# Designing a nanobody against a YwqK family antitoxin

The target is a toxin-antitoxin system YwqK family antitoxin from Flavobacteriales, possibly a single domain of it.

Target sequence: MSIFSYNSNHKIITALLVVGWAVFHFVGNKDAERTFENGQVRSRGGTLNAKNHGLWIWYHTNGTKKMQGRFENGKRQGVWTSWNSKGIKILECTYIDDRLEGEYITWDNSGERQKTVVYKNDKEIH

Starting nanobody, numbered sequentially along the chain: QVQLVESGGGLVQAGGSLRLSCAASGSTFSTYNMGWYRQAPGKQREVVATSTSDGSTNYADSVKGRFTISRDNDKNTVDLQMNNLKPEDTADYYCRAQPRHMPDGDFEYWGQGTQVTVSS

This is the structural model for those sequences.
Amino acid sequence: MSIFSYNSNHKIITALLVVGWAVFHFVGNKDAERTFENGQVRSRGGTLNAKNHGLWIWYHTNGTKKMQGRFENGKRQGVWTSWNSKGIKILECTYIDDRLEGEYITWDNSGERQKTVVYKNDKEIH
Amino acid sequence: QVQLVESGGGLVQAGGSLRLSCAASGSTFSTYNMGWYRQAPGKQREVVATSTSDGSTNYADSVKGRFTISRDNDKNTVDLQMNNLKPEDTADYYCRAQPRHMPDGDFEYWGQGTQVTVSS
Repeated sequence: MSIFSYNSNHKIITALLVVGWAVFHFVGNKDAERTFENGQVRSRGGTLNAKNHGLWIWYHTNGTKKMQGRFENGKRQGVWTSWNSKGIKILECTYIDDRLEGEYITWDNSGERQKTVVYKNDKEIH
Repeated sequence: QVQLVESGGGLVQAGGSLRLSCAASGSTFSTYNMGWYRQAPGKQREVVATSTSDGSTNYADSVKGRFTISRDNDKNTVDLQMNNLKPEDTADYYCRAQPRHMPDGDFEYWGQGTQVTVSS
């Protein structure tokens, strides 16, 4: 019966496509971890299709966060934050497709706000 | 994500001039710290000149007064004007791009280089 024969071939073809898709996805994803000379974690993040993707975190030599932010398709996207080695936020800014957009805020090493600069499409507008 | 292509190298007599150009593609140029580096045969790669995204420039002592770095954010280029060239300037010259506010040594991009030979 052609319907049943087609149905059997469709399941086989579908299974092969699903396996192929899974292999492609598995090969396309890589986690990356880099270390200082003493073996402590320096940065951690992933890639998708050989481009930086997802949350990336960098560390000071004492193990506290230094910087974090997200990549999409290899481009910085969203809020990016930096801290000094005492855990005090010293920088916050926003990227859209690797371009600075909006407030660029800095604080000194004691946590007091230093200045705010406003960007539009990578250009300081004030 | 950034691709860099250098041009302008070649053979020149001592006392001559060359202008190197580095064209960047694939990402927004204005948020990158740009630099020219060089490597002579048998030596370590060294900084020649830098142009940070905020407009600041710095030069190696050996090239101050002879070399000028300039950037054009509209053309996505960074150039190195090299005047009064000396045989000691013979090297492969590399363009480097590093995204603003990233830790040193992470996500830096290099061109393939352009060779400069200065004959005596």

All structures and binding effects here are computed, and only experiments could confirm them.

## Mutant 1

True or false: F107L, in CDR3, makes the nanobody a weaker predicted binder.

Prediction: False; its binding barely shifts. The starting design, which is the first template, has no reliable modelled position on the target, so there are no Phe107 contacts to compare. In the mutant, the smaller but still hydrophobic Leu107 rests against target Trp58 and Phe71. This brings no clear advantage, and the template keeps Phe107.

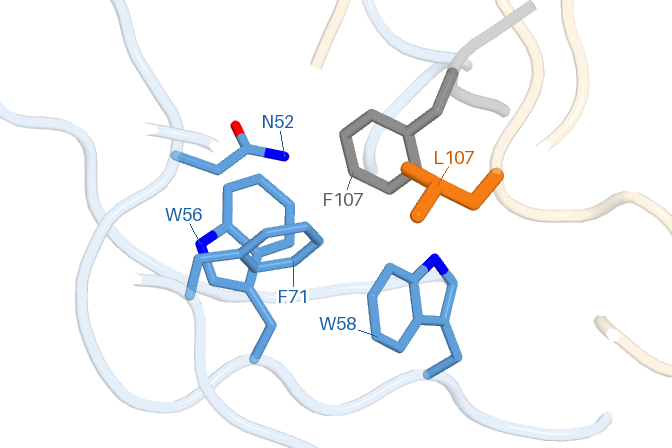
F107L near target Asn52, Trp56, Trp58 and Phe71, with the old side chain gray, the new one orange and target residues blue. Dashes in these pictures mark polar contacts in a single prediction; the text counts only contacts that most of the models share.

## Mutant 2

Assess whether M102S, in CDR3, damages modelled binding to the target.

Prediction: It does; binding suffers. Neither template nor mutant docks convincingly, so contacts cannot explain the decline. Serine is short and polar, and may lack nonpolar surface that this position needs. Met102 stays.

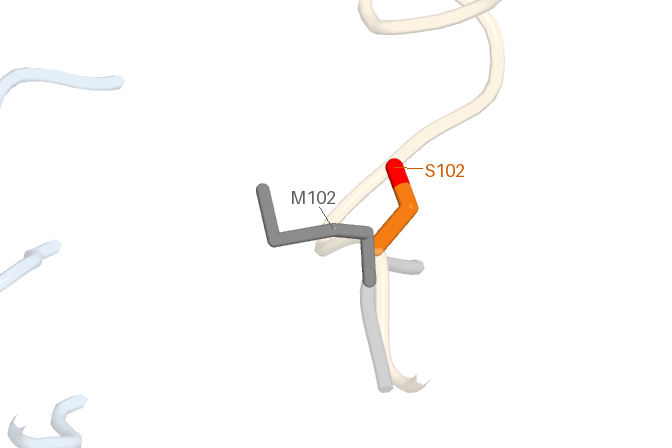
M102S, with the old binder laid onto the new pose and no target residue close enough to draw.

## Mutant 3

Should I expect D106V, in CDR3, to boost binding?

Prediction: No, expect a decline. Valine removes both the charge and the side-chain hydrogen bonding of aspartate. Polar chemistry may matter here, but the placement of both designs is too uncertain to tell. Asp106 is retained.

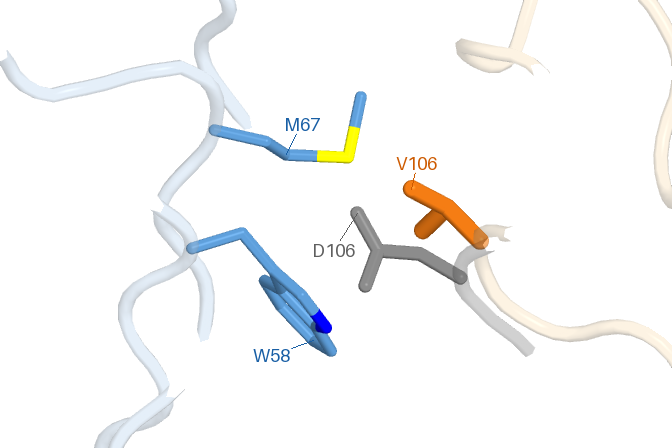
D106V near target Trp58 and Met67, with the old binder laid onto the new pose.

## Mutant 4

Would the CDR3 mutant M102I be expected to bind better or worse than the template?

Prediction: Better. With Met102 the binder has no dependable placement, whereas Ile102 settles against Trp58 and Trp80 on the target's strands. Isoleucine branches close to the backbone and is less flexible than methionine, so it plausibly offers these aromatic rings a firmer hydrophobic shape. M102I joins the template.

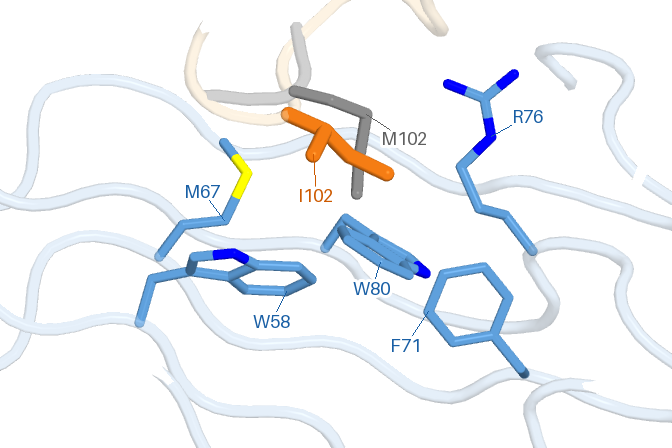
M102I beside target Trp58, Met67, Phe71, Arg76 and Trp80.

## Mutant 5

If D106Q were made in CDR3, would you call the result a stronger or weaker predicted binder?

Prediction: Weaker. Binder Asp106 now forms salt bridges with target Arg34 and Arg42 and a hydrogen bond to Trp58. Neutral glutamine cannot form salt bridges, and the mutant has no trustworthy docked arrangement. This particular template may rely on the charge pairing to hold its position. Asp106 stays.

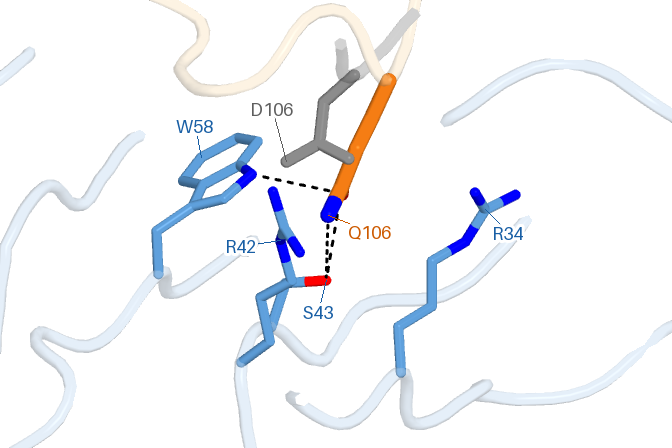
D106Q near target Arg34, Arg42, Ser43 and Trp58.

## Mutant 6

True or false: Y32D, in CDR1, weakens the nanobody's computed binding.

Prediction: True, it becomes much weaker. Binder Tyr32 lies against Asp98, in a target loop, and hydrogen bonds to it. With Asp32, the model no longer places the binder reliably. Losing the ring and bringing a negative charge near another are both likely costs. The template keeps Tyr32.

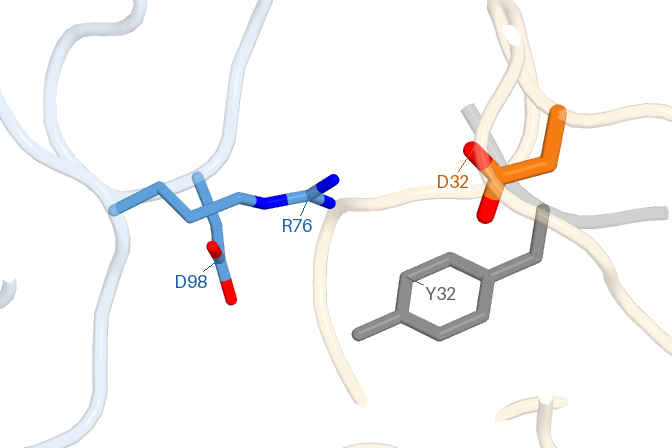
Y32D near target Arg76 and Asp98.

## Mutant 7

Assess whether T31R, in CDR1, damages predicted binding.

Prediction: It does; binding suffers badly. Binder Thr31 nestles against target Tyr95 and Leu100 while hydrogen bonding to Arg76 and the backbone of Asp98. The mutant's placement is uncertain. Arginine is probably too long for a site that fits threonine so closely, and its charge may be repelled by target Arg76. Thr31 remains.

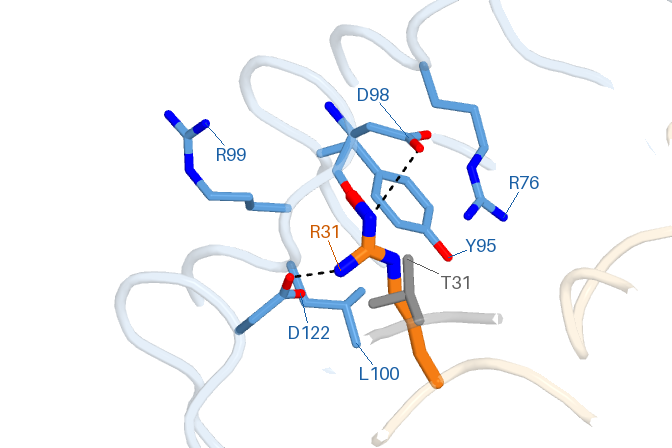
T31R among target Arg76, Tyr95, Asp98, Arg99, Leu100 and Asp122.

## Mutant 8

Should I expect I102L, in CDR3, to boost binding?

Prediction: No, expect a steep decline. Binder Ile102 sits against target Trp58 and Trp80, but with Leu102 no convincing complex emerges. Leucine has the same size and similar hydrophobicity, with its branch one carbon farther out. That suggests shape matters here as well as nonpolar character. Ile102 is kept.

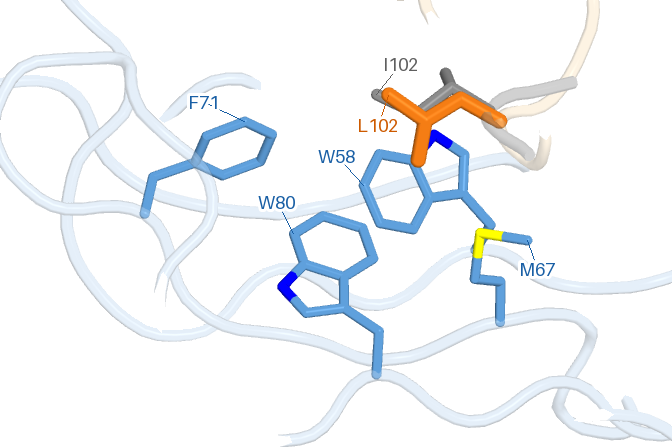
I102L beside target Trp58, Met67, Phe71 and Trp80.

## Mutant 9

Would the CDR1 mutant F29I be expected to bind better or worse than the template?

Prediction: Far better. Neither Phe29 nor Ile29 touches the target consistently. Elsewhere, binder Gln1 gains a hydrogen bond to the backbone of target Ala50, which hardly explains so large a change. The smaller side chain may let CDR1 adopt a more suitable shape, though the contacts do not establish this. The template now carries F29I/M102I.

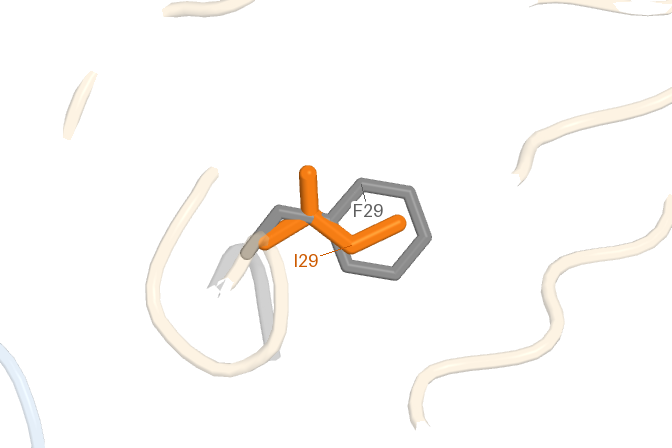
F29I, with no target residue close enough to draw.

## Mutant 10

If H101Y were made in CDR3, would you call the result a stronger or weaker predicted binder?

Prediction: Much weaker. Binder His101 fits against target Met67, Leu91 and Tyr104 and hydrogen bonds to Tyr95 and Tyr104. Tyr101 keeps the Leu91 and Tyr104 interactions but loses Met67 and Tyr95. Its neighbors suffer too: binder Arg100 parts from target Tyr104, and Ile102 from target Phe71. The larger ring probably displaces this stretch of the loop. His101 stays.

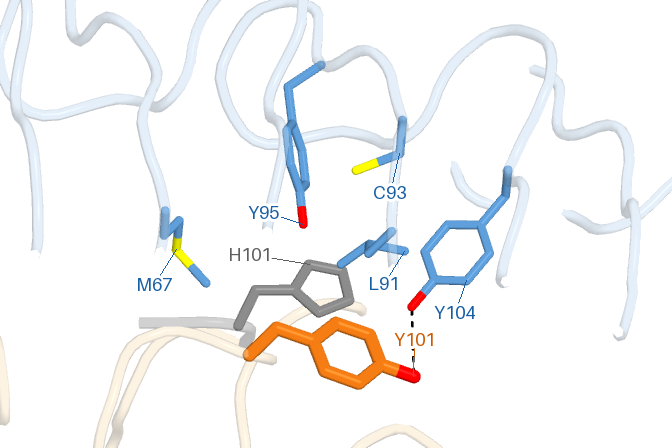
H101Y among target Met67, Leu91, Cys93, Tyr95 and Tyr104.

## Mutant 11

True or false: D106Q, made in CDR3 of the F29I/M102I template, weakens predicted binding.

Prediction: False, it becomes a stronger binder. Here Asp106 has a salt bridge to target Arg42 and a hydrogen bond to Trp58, but no longer pairs with Arg34. Gln106 keeps the Trp58 bond, adds one to Ser43 and lies along Arg34. Binder Asp104 takes over the pairing with Arg42 and Pro103 meets target Met67, although Gln1 loses its bond to Ala50.

The same mutation is unfavorable in mutant 5, and the templates differ only by F29I. The charge at position 106 seems to have become dispensable in this setting. D106Q is carried forward.

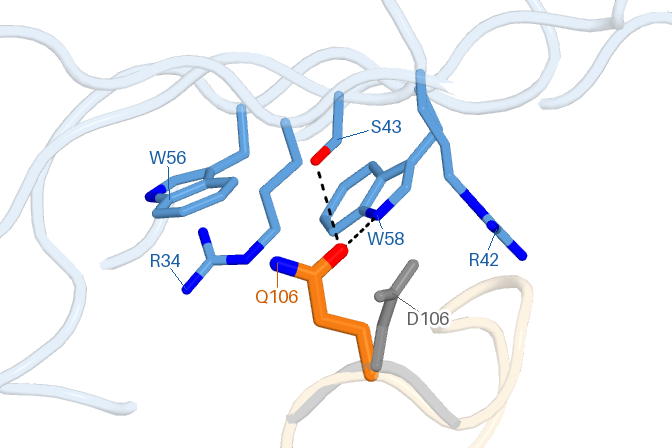
D106Q near target Arg34, Arg42, Ser43, Trp56 and Trp58.

## Mutant 12

Assess whether R100H, in CDR3, damages modelled binding.

Prediction: It does; binding suffers greatly. His100 preserves the binder's backbone hydrogen bond to target Arg76 but loses arginine's packing and hydrogen bond with target Tyr104. Binder Asp104 gains contacts with Arg34 and Trp58 while losing its packing against Arg42. Binder His101 also leaves Met67, and Gly26 loses its backbone bond to Lys75. A short, mostly neutral ring may unsettle the loops in a way that a long, positive side chain does not. Arg100 remains.

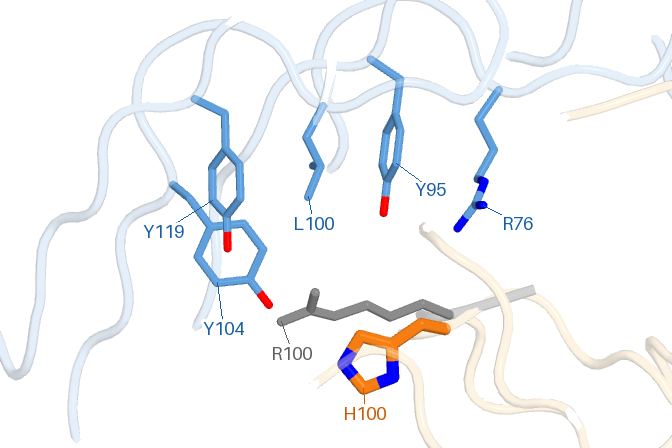
R100H near target Arg76, Tyr95, Leu100, Tyr104 and Tyr119.

## Mutant 13

Should I expect S27T, in CDR1, to boost binding?

Prediction: No, expect a large decline. Binder Ser27 sits snugly against target Asp98 and hydrogen bonds to it. Thr27 keeps the bond but not the close fit. Binder Gln1 and Gly26 lose their backbone hydrogen bonds to target Gly74 and Lys75, respectively, and Thr28 comes away from Arg99. The added methyl group probably nudges this segment off the target's loops. The template keeps Ser27.

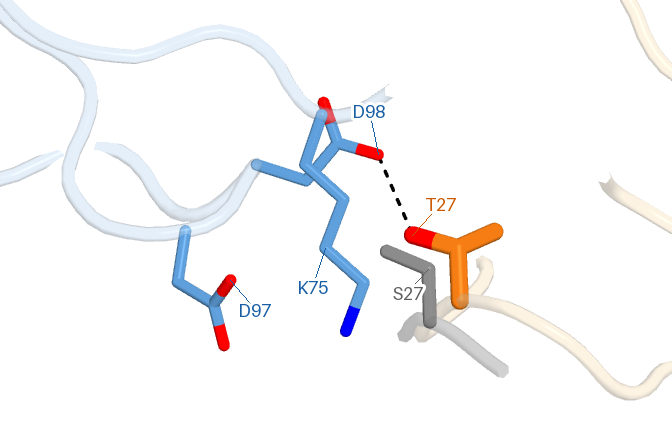
S27T near target Lys75, Asp97 and Asp98.

## Mutant 14

Would the CDR3 mutant D104L be expected to bind better or worse than the template?

Prediction: Far worse. Binder Asp104 rests against target Arg42 and forms salt bridges with it and Lys66. With Leu104, the binder's position becomes uncertain. A hydrocarbon side chain cannot balance these positive charges, which is the likely cost. Asp104 is retained.

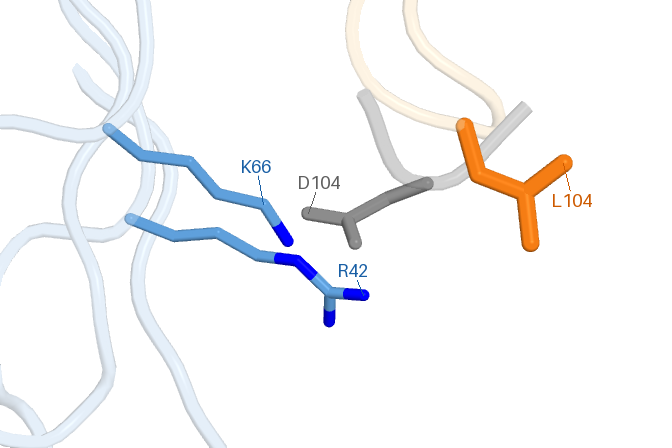
D104L near target Arg42 and Lys66, with the mutant laid onto the template's pose.

## Mutant 15

If I102W were made in CDR3, would you call the result a stronger or weaker predicted binder?

Prediction: Much weaker. Ile102's fit against target Trp58 and Trp80 gives way to a complex that cannot be modelled reliably. Tryptophan is probably too bulky. Since methionine, serine and leucine also fare worse than isoleucine, the site appears to select a specific hydrophobic shape. Ile102 stays.

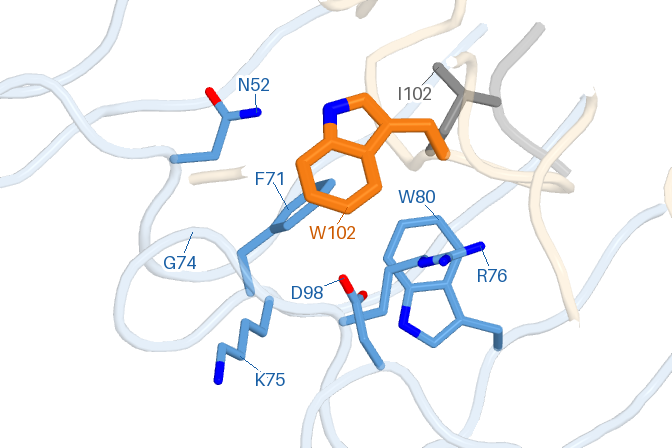
I102W near target Phe71, Arg76 and Trp80, with the mutant laid onto the template's pose.

## Mutant 16

True or false: R100K, in CDR3, makes the nanobody a weaker predicted binder.

Prediction: False; its binding barely shifts. Lys100 keeps the backbone hydrogen bond to target Arg76 but gives up arginine's contacts with target Tyr104. Binder Gln1 gains contact with Lys51, and Asp104 a salt bridge to Arg34. Histidine also loses Tyr104 yet fares far worse, so length or positive charge may matter more than that contact. The template keeps Arg100.

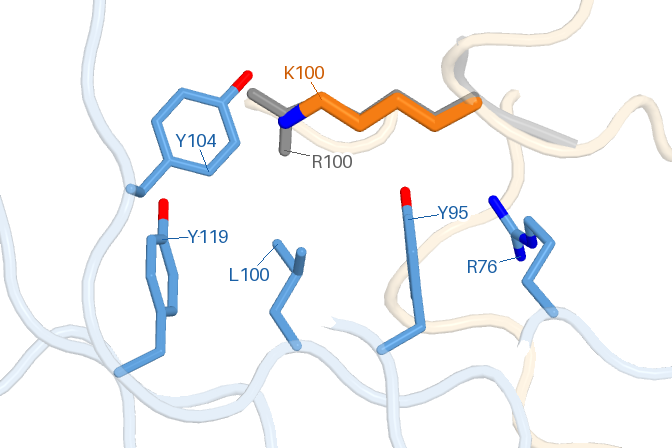
R100K near target Arg76, Tyr95, Leu100, Tyr104 and Tyr119.

## What the target wants from a binder

The best design is F29I/M102I/D106Q. It is predicted to bind far better than the starting nanobody, and its interface is modelled with confidence.

Final sequence: QVQLVESGGGLVQAGGSLRLSCAASGSTISTYNMGWYRQAPGKQREVVATSTSDGSTNYADSVKGRFTISRDNDKNTVDLQMNNLKPEDTADYYCRAQPRHIPDGQFEYWGQGTQVTVSS

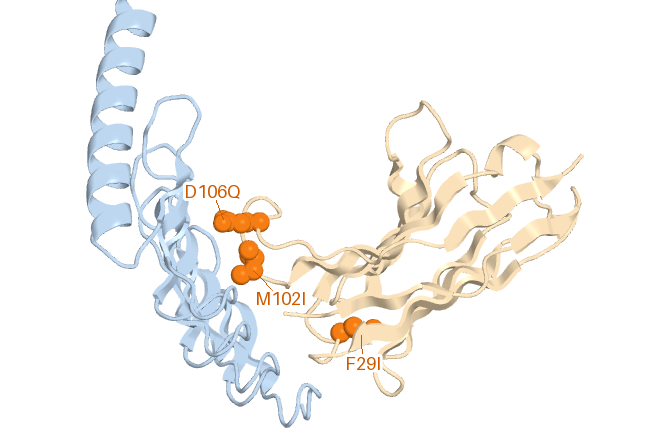
The whole final complex, with the target pale blue, the binder pale orange and the side chains changed by F29I/M102I/D106Q as orange spheres.

In CDR1, the predictions favor a close, polar fit to the target's loops. Binder Ser27, Thr31 and Tyr32 gather around target Asp98, combining hydrogen bonds with packing. Positions 27 and 31 appear to need small hydroxyl-bearing side chains, and position 32 prefers tyrosine to an acid. Binder Thr28 and Ser30 extend the interface to target Arg99 and Asp122, though neither is varied here. Isoleucine is strongly favored over phenylalanine at position 29, apparently through an indirect effect.

In CDR3, the predictions favor a long, positive side chain at position 100, the compact hydrogen-bonding ring of histidine at 101, and isoleucine at 102 against target Trp58 and Trp80. Binder Pro103 adds packing on Trp58, Lys66 and Met67. Position 104 favors an acid facing target Arg42 and Lys66, and with Ile29 present, position 106 favors glutamine reaching Ser43 and Trp58. Binder Phe107 covers target Asn52, Trp56, Trp58 and Phe71; leucine is comparable there, but is tested only in the starting design.

The predictions argue against extra bulk at binder positions 27, 31, 101 and 102, a negative charge at 32, histidine at 100, and hydrophobic replacements for the polar residues at 104 and 106. They also warn against assuming that a conservative swap is safe, since S27T and I102L are both expected to weaken binding sharply.